# Minibinder interface with a Propionibacteriaceae HPr protein

Target, an HPr family phosphocarrier protein from Propionibacteriaceae: MMSRTVVVADPQGVHAMLVHELCQTADEYSSSVWILTQGNRSSLARAVELLALGIRSGTPVKVVADGIDEAEALAAVCALLEFAP

Starting design, a 94-residue minibinder: SEEEDLSLFKIAYSPYGGGEYIEFLMEVSEEVLERLGVSLEEIFEIAREVGRERGISVDRHKNVFRIVAESFEAFREFLREVLRRARRLRRRRQ

Backbone model:
């Protein structure tokens, strides 16, 4: 299990297009990936629930990955969150 | 009953295109597919056809559809037509 805290860089926050990309990216790996922020938890397997959190730009989020390829999964998901499009 | 069929889906949304559009994520669960009597592929192709007719972009990842519409009303009318065609498809198999 590995984790990293990143700041959401996208000016629109964690909006539907970004959620779509996050979930597609996480599914390339066998590891489970989820986000902890503002007292909430949401799995990248649950796209609609993740979007419903309404995570805004500039929000720190803790990304957690757990599995055999967790280092790669964590790096890929964090890159999507911390680099502006 | 009421909006009955629209309540079948888990849906969330966010503004898109500088606010000119709304992006919807709609989860199409196995339970919903069973109730409708169609496969995921079938309802997705129907959604793409209806979307093309109405200027609504549709794609998916697994069982989550991403739908881009100009308004909530446009999305509602889109979904009602998708469900109407899905039910019609099921009836023709009987």
């Amino acid at each position: 299990m590995m984790s990293r805290t990143v700041v959401v860089a996208d000016p629109q926050g964690v909006h539907a297009m970004l959620v779509h990309e996050l979930c597609q990216t996480a599914d390339e790996y066998s590891s489970s990936v989820w986000i902890l922020t503002q007292g909430n938890r949401s799995s990248l397997a649950r796209a609609v629930e993740l979007l419903a959190l309404g995570i805004r730009s500039g929000t720190p989020v803790k990304v957690v990955a757990d599995g055999i390829d967790e280092a790669e999964a964590l790096a890929a998901v964090c890159a999507l969150l911390e680099f502006a499009p | 009953s009421e909006e009955e069929d629209l309540s079948l889906f888990k849906i969330a949304y966010s503004p898109y295109g500088g606010g000119e559009y709304i992006e919807f994520l709609m989860e199409v669960s196995e339970e919903v597919l069973e109730r409708l009597g169609v496969s995921l592929e079938e309802i997705f192709e129907i959604a793409r056809e209806v979307g093309r007719e109405r200027g609504i972009s549709v794609d998916r990842h697994k069982n989550v559809f991403r739908i881009v519409a100009e308004s909530f009303e446009a999305f509602r009318e889109f979904l009602r037509e998708v469900l109407r065609r899905a039910r019609r498809l099921r009836r023709r198999r009987q």

The target site is mostly helical. It combines nonpolar Ala16, Met17, Val19, Cys23, Ala47, Val48, Leu51 and Ala52 with polar His20, Gln24 and Asp27, while loops supply Gln12, His15 and Arg46. The binder faces it with a four-stranded sheet.

All structures and effects described here come from computation, not experiment. Each variant is built on the running best and compared with it, and every mutation is in the binder.

## The edges of the sheet

The first variant combines p.Lys10Asp and p.Lys62Phe, and is predicted to be very harmful. Originally, binder Lys10 on strand 1 lies near the like-charged target Arg46, and loop residue Lys62 forms a salt bridge with target Asp27. Phenylalanine cannot make that bridge, but the variant has no reliable pose, and the two effects cannot be separated.

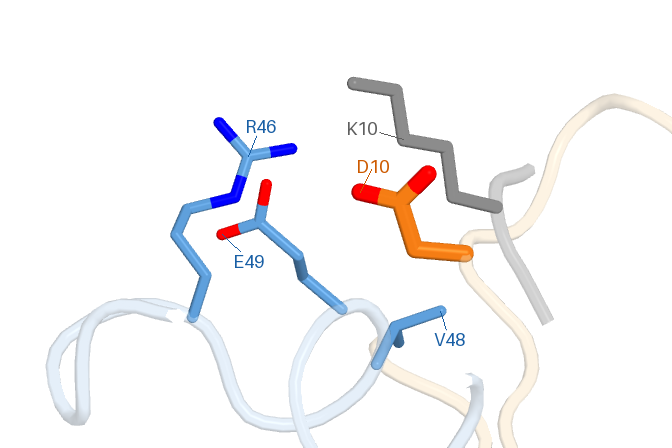
Close-up of p.Lys10Asp near target Arg46, Val48 and Glu49, with the old side chain gray, the new one orange and target residues blue. In every panel, a dashed line is a polar contact in that particular model; the text counts only contacts that most of the models share.

With p.His61Leu on strand 3, the modelled interface deteriorates. Histidine lies against target Cys23, Gln24 and Asp27, whereas leucine no longer reaches Asp27, and binder Arg66 also loses target Met17. A purely nonpolar side chain probably suits this partly polar patch less well.

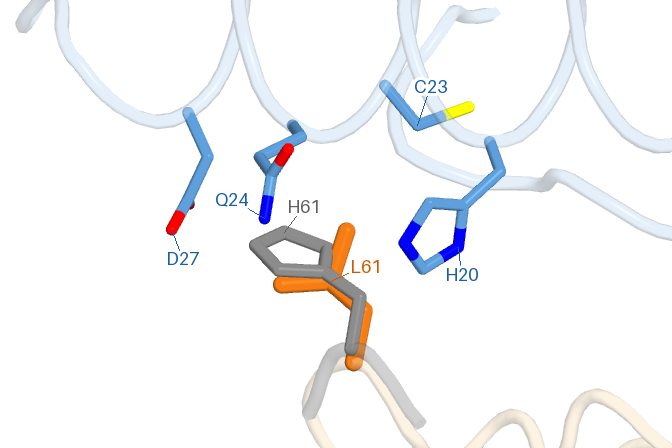
Position 61 in p.His61Leu, with target His20, Cys23, Gln24 and Asp27.

The mutation p.Lys62Tyr is expected to hurt badly. A neutral ring replaces the charge that pairs with target Asp27, and the binder can no longer be placed with confidence. The missing salt bridge is a likely cause.

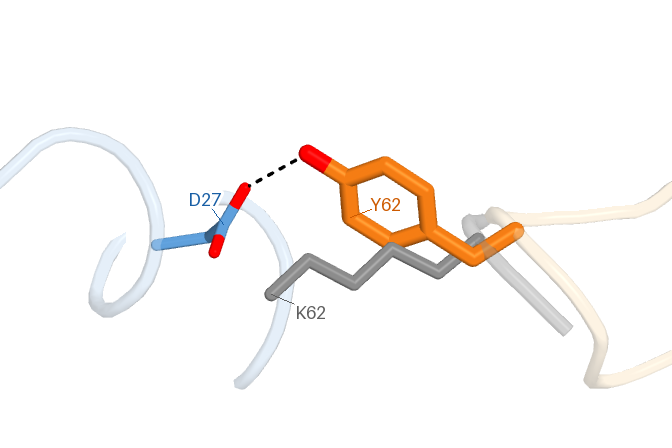
The p.Lys62Tyr mutation beside target Asp27.

Together, p.Tyr13Glu on strand 1 and p.Glu27Phe on strand 2 make the modelled interface deteriorate sharply. The original residues only graze target Leu51 and Val48, respectively. Such light contacts do not explain why the pose becomes uncertain, and either mutation could be responsible.

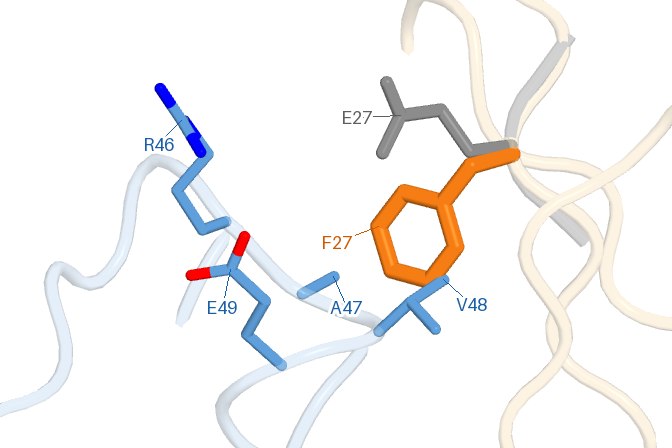
The p.Glu27Phe variant laid onto the earlier design's pose, with target Arg46, Ala47, Val48 and Glu49.

## The sheet face and its margins

On strand 4, p.Arg66Tyr is predicted to be helpful, and it enters the running best. Arginine rests on target Met17 and His20, while tyrosine keeps just His20. Binder Glu23 also loses its packing and backbone hydrogen bond with target Met17. These losses do not account for the gain, though an aromatic ring may fit better against histidine.

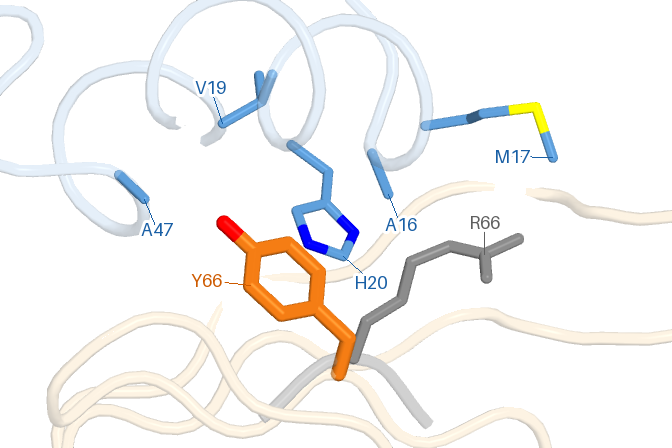
Close-up of p.Arg66Tyr among target Ala16, Met17, Val19, His20 and Ala47.

The strand 1 pair p.Ala12Val and p.Ser14Asp is expected to hurt considerably. Valine extends alanine's contact with target Leu51 to Val48 and Ala52. Aspartate keeps serine's packing on target His15 and hydrogen bond to the Ala16 backbone, and also packs against Ala16. However, binder Leu25 loses target Val19. Extra bulk may displace the sheet, although neither mutation is tested alone.

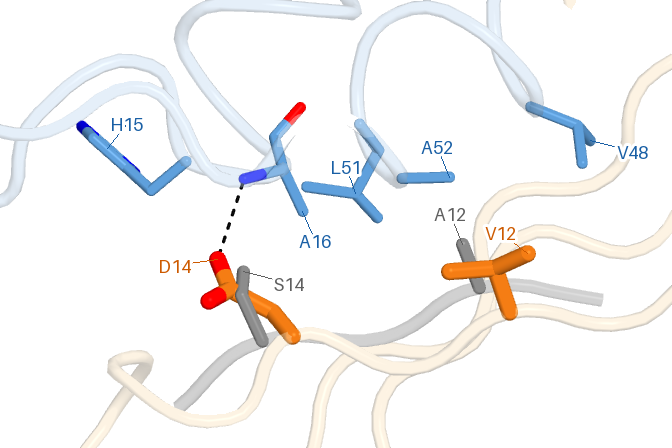
The p.Ala12Val and p.Ser14Asp mutations, with target His15, Ala16, Val48, Leu51 and Ala52.

The modelled interface deteriorates with p.Tyr13Lys and p.Pro15Leu, also on strand 1. Before and after, position 13 only brushes target Leu51 and position 15 target Gln12, so the contacts offer no explanation.

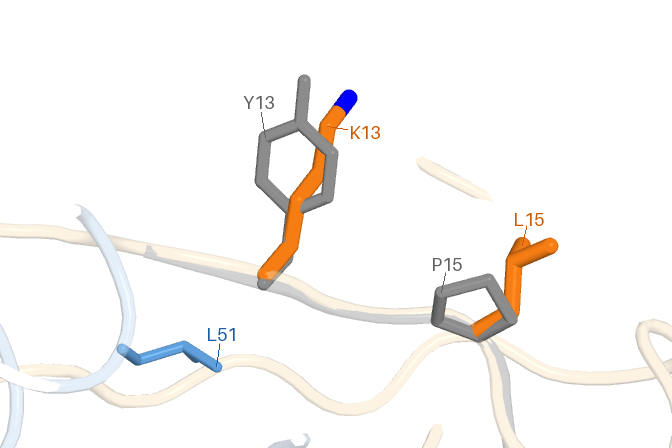
Close-up of p.Tyr13Lys and p.Pro15Leu, with target Leu51.

For p.Glu27Asn, the predicted harm is large. In the current running best, binder Glu27 forms a salt bridge with target Arg46. Asparagine is shorter and neutral, and no dependable pose emerges, which suggests that the acidic group helps position the binder.

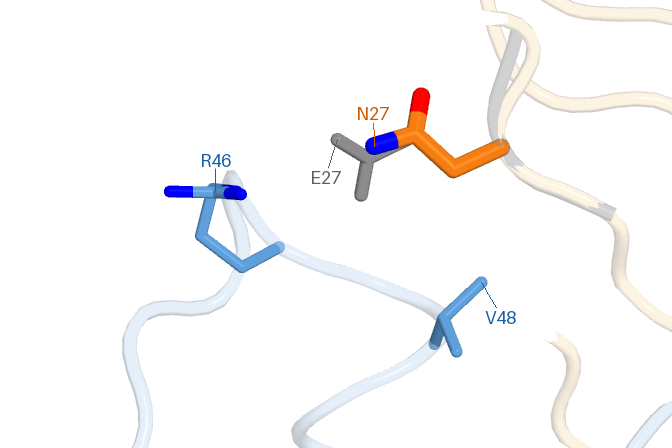
The p.Glu27Asn variant superimposed on the earlier design's pose, beside target Arg46 and Val48.

Taken alone, p.Lys62Phe is predicted to be very harmful. Phenylalanine still lies against target Asp27, but lysine's salt bridge is gone. Together with the tyrosine result, this implies that touching the aspartate is no substitute for pairing with its charge.

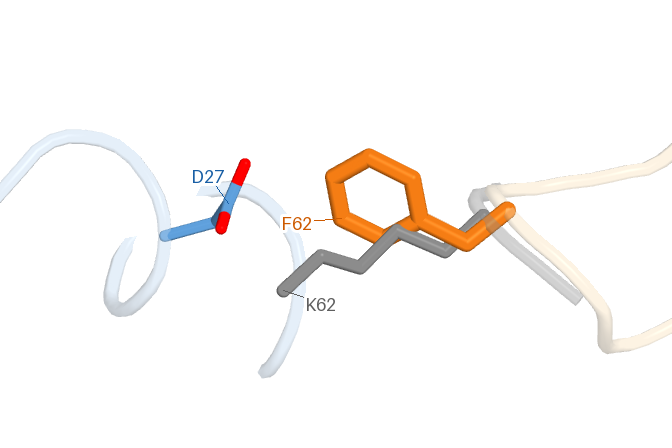
Position 62 in p.Lys62Phe, next to target Asp27.

With p.Ala12Asp, the modelled interface deteriorates severely. Alanine sits against target Leu51, while the aspartate variant yields no trustworthy pose. Burying a carboxylate on this nonpolar patch would probably cost it its water without supplying a partner.

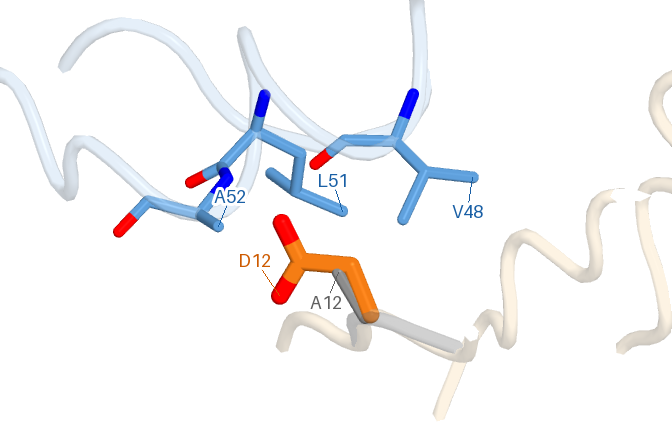
The p.Ala12Asp variant laid onto the earlier design's pose, with target Val48, Leu51 and Ala52.

The mutation p.His61Asn is expected to hurt. Asparagine keeps target Gln24 and hydrogen-bonds to Asp27, but gives up histidine's packing against Cys23 and Asp27. Since leucine also falls short, histidine's combination of a broad ring and polarity seems to matter.

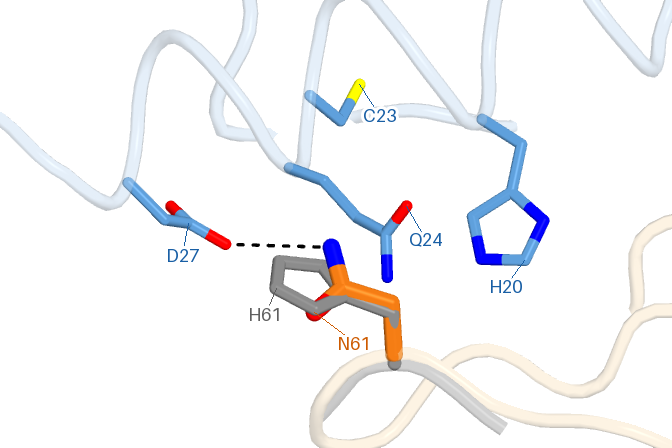
Close-up of p.His61Asn, with target His20, Cys23, Gln24 and Asp27.

## The loop after strand 1 and the surrounding surface

The modelled interface improves with p.Tyr16Gly, which is carried forward. Tyrosine rests on target Met17, whereas glycine merely skims Gln12. Hydrogen bonds appear elsewhere: binder Glu23 to target His15, binder Asp59 to target His20, and binder His61 to target Asp27. A smaller, more flexible loop may let the sheet settle closer.

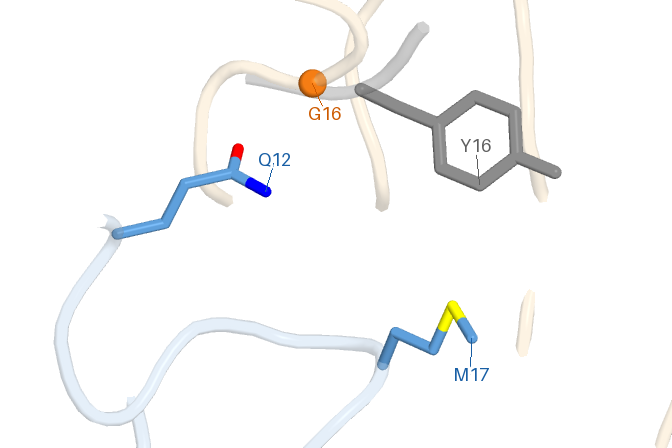
The p.Tyr16Gly mutation near target Gln12 and Met17.

Next, p.Lys10His is predicted to be harmful. Although near target Arg46, lysine here also forms a salt bridge with target Glu49, while histidine only grazes Val48. Binder Glu23 gains packing on target Met17 and hydrogen bonds to the Ala16 and Met17 backbone. However, binder Asp59 loses its bond to target His20, and binder Tyr66 loses its current contact with target Ala16. These losses apparently outweigh any relief from repulsion.

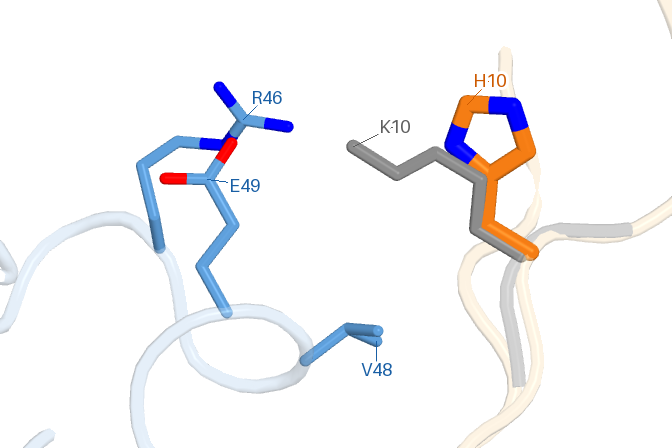
Position 10 in p.Lys10His, with target Arg46, Val48 and Glu49.

The mutation p.Glu27Trp is expected to hurt greatly. Glutamate makes only slight contact with target Val48 in this model, yet tryptophan leaves the pose unresolved. Like asparagine and phenylalanine, it removes a negative charge near target Arg46, a plausible shared cause.

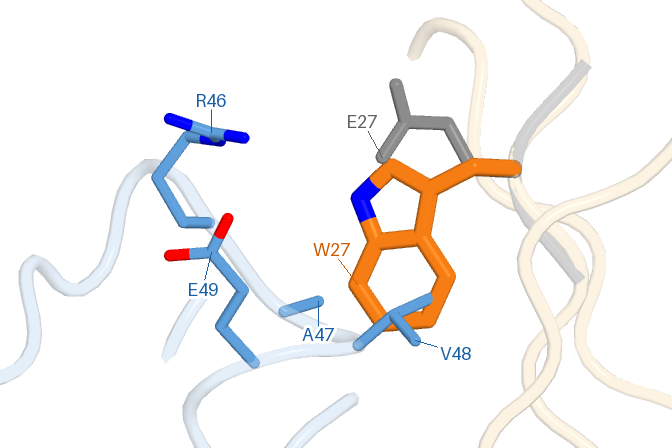
The p.Glu27Trp variant placed on the earlier design's pose, with target Arg46, Ala47, Val48 and Glu49.

Under the reversion p.Tyr66Arg, the modelled interface deteriorates. Tyrosine now covers target Ala16, Met17 and His20, and arginine misses Ala16. Binder Ala12 gains target Ala52, but binder Glu23 loses its hydrogen bond to target His15. The flat ring appears to be the better fit in both backgrounds.

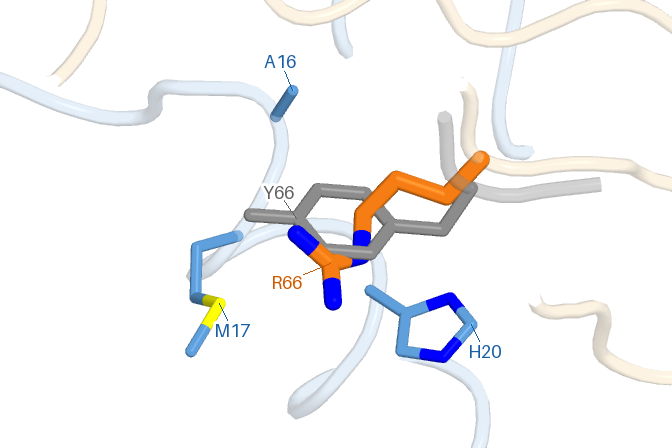
Close-up of p.Tyr66Arg against target Ala16, Met17 and His20.

On binder helix 3, p.Arg48Lys is predicted to be harmless, but it brings no clear gain and is not kept. Both side chains are positive, and neither contacts the target consistently.

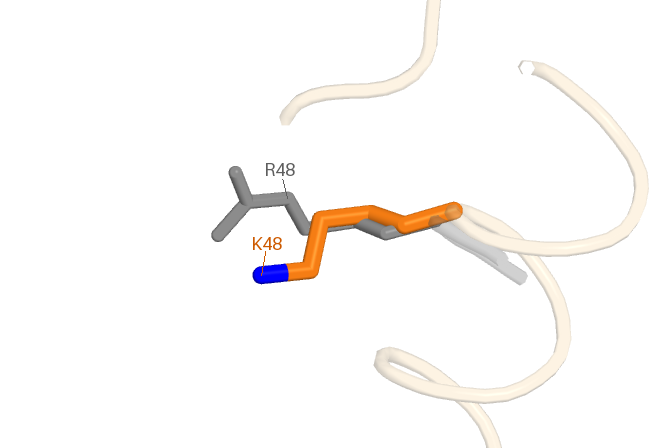
The p.Arg48Lys mutation, with no target residue close enough to draw.

Back in the loop, p.Gly16Gln is expected to hurt. Glutamine adds a faint touch of target Met17 to glycine's brush with Gln12, and binder Leu25 gains target Val48. However, the hydrogen bonds from binder Glu23 to target His15 and binder Asp59 to target His20 disappear, as does binder Tyr66's contact with target Ala16. Like tyrosine, glutamine may prevent the seating that glycine allows.

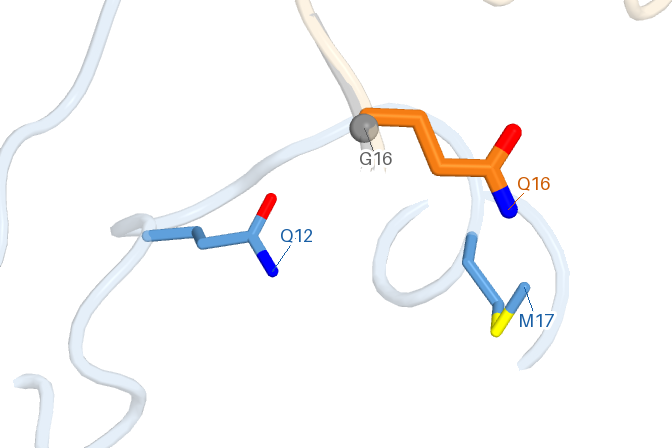
Position 16 in p.Gly16Gln, with target Gln12 and Met17.

With p.Asp5Asn on helix 1 and p.Gly17Glu in the loop, the modelled interface improves, and both join the running best. Position 5 has no stable target contact either way, and position 17 only skims target Gln12 before and after. The contacts do not explain the gain, and neither mutation can be credited alone.

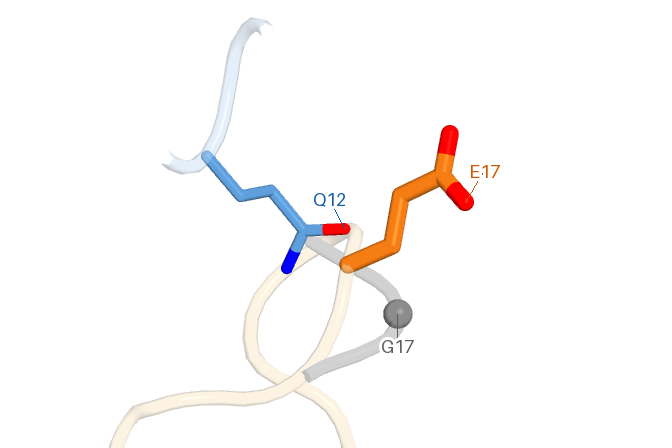
Close-up of p.Gly17Glu beside target Gln12.

## The whole interface

The best design overall carries p.Asp5Asn, p.Tyr16Gly, p.Gly17Glu and p.Arg66Tyr. Its modelled interface is confident and much improved over the start.

Final design: SEEENLSLFKIAYSPGEGGEYIEFLMEVSEEVLERLGVSLEEIFEIAREVGRERGISVDRHKNVFYIVAESFEAFREFLREVLRRARRLRRRRQ

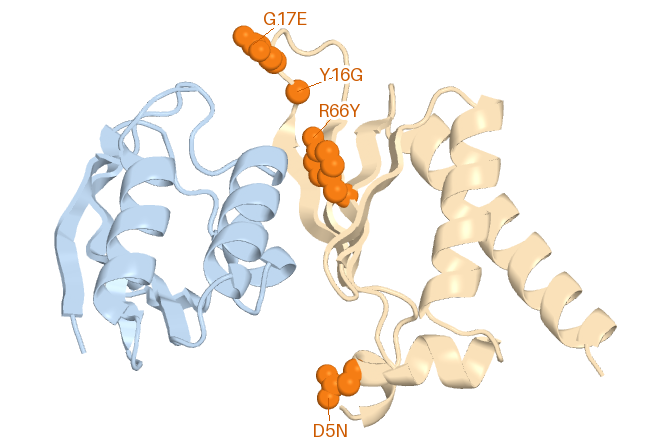
The final complex, with the target pale blue, the binder pale orange and side chains that differ from the start as orange spheres.

The predictions favor a compact nonpolar center. Binder Ala12 meets target Leu51 and Ala52, binder Leu25 covers target Ala16, Val19, Ala47 and Leu51, and binder Val64 rests on target Ala47, although positions 25 and 64 are never varied. Beside them, an aromatic Tyr66 suits target Ala16, Met17 and His20, and glycine is the preferred residue at binder position 16.

Around that center, the models favor matched charges and hydrogen bonds. Target Asp27 takes a positive Lys62 and a polar ring, His61, from the binder. Binder Glu27 and Lys10 are best kept, although their salt bridges to target Arg46 and Glu49 appear only in some models. Further hydrogen bonds link binder Ser14 to the target Ala16 backbone, binder Glu23 to target His15, binder Asp59 to target His20, and the backbone of binder Pro15 to target Gln12.

The predictions argue against aromatic residues at binder position 62, neutral replacements at 27, a negative charge at 12, bulky side chains at 16, and enlarging 12 and 14 together.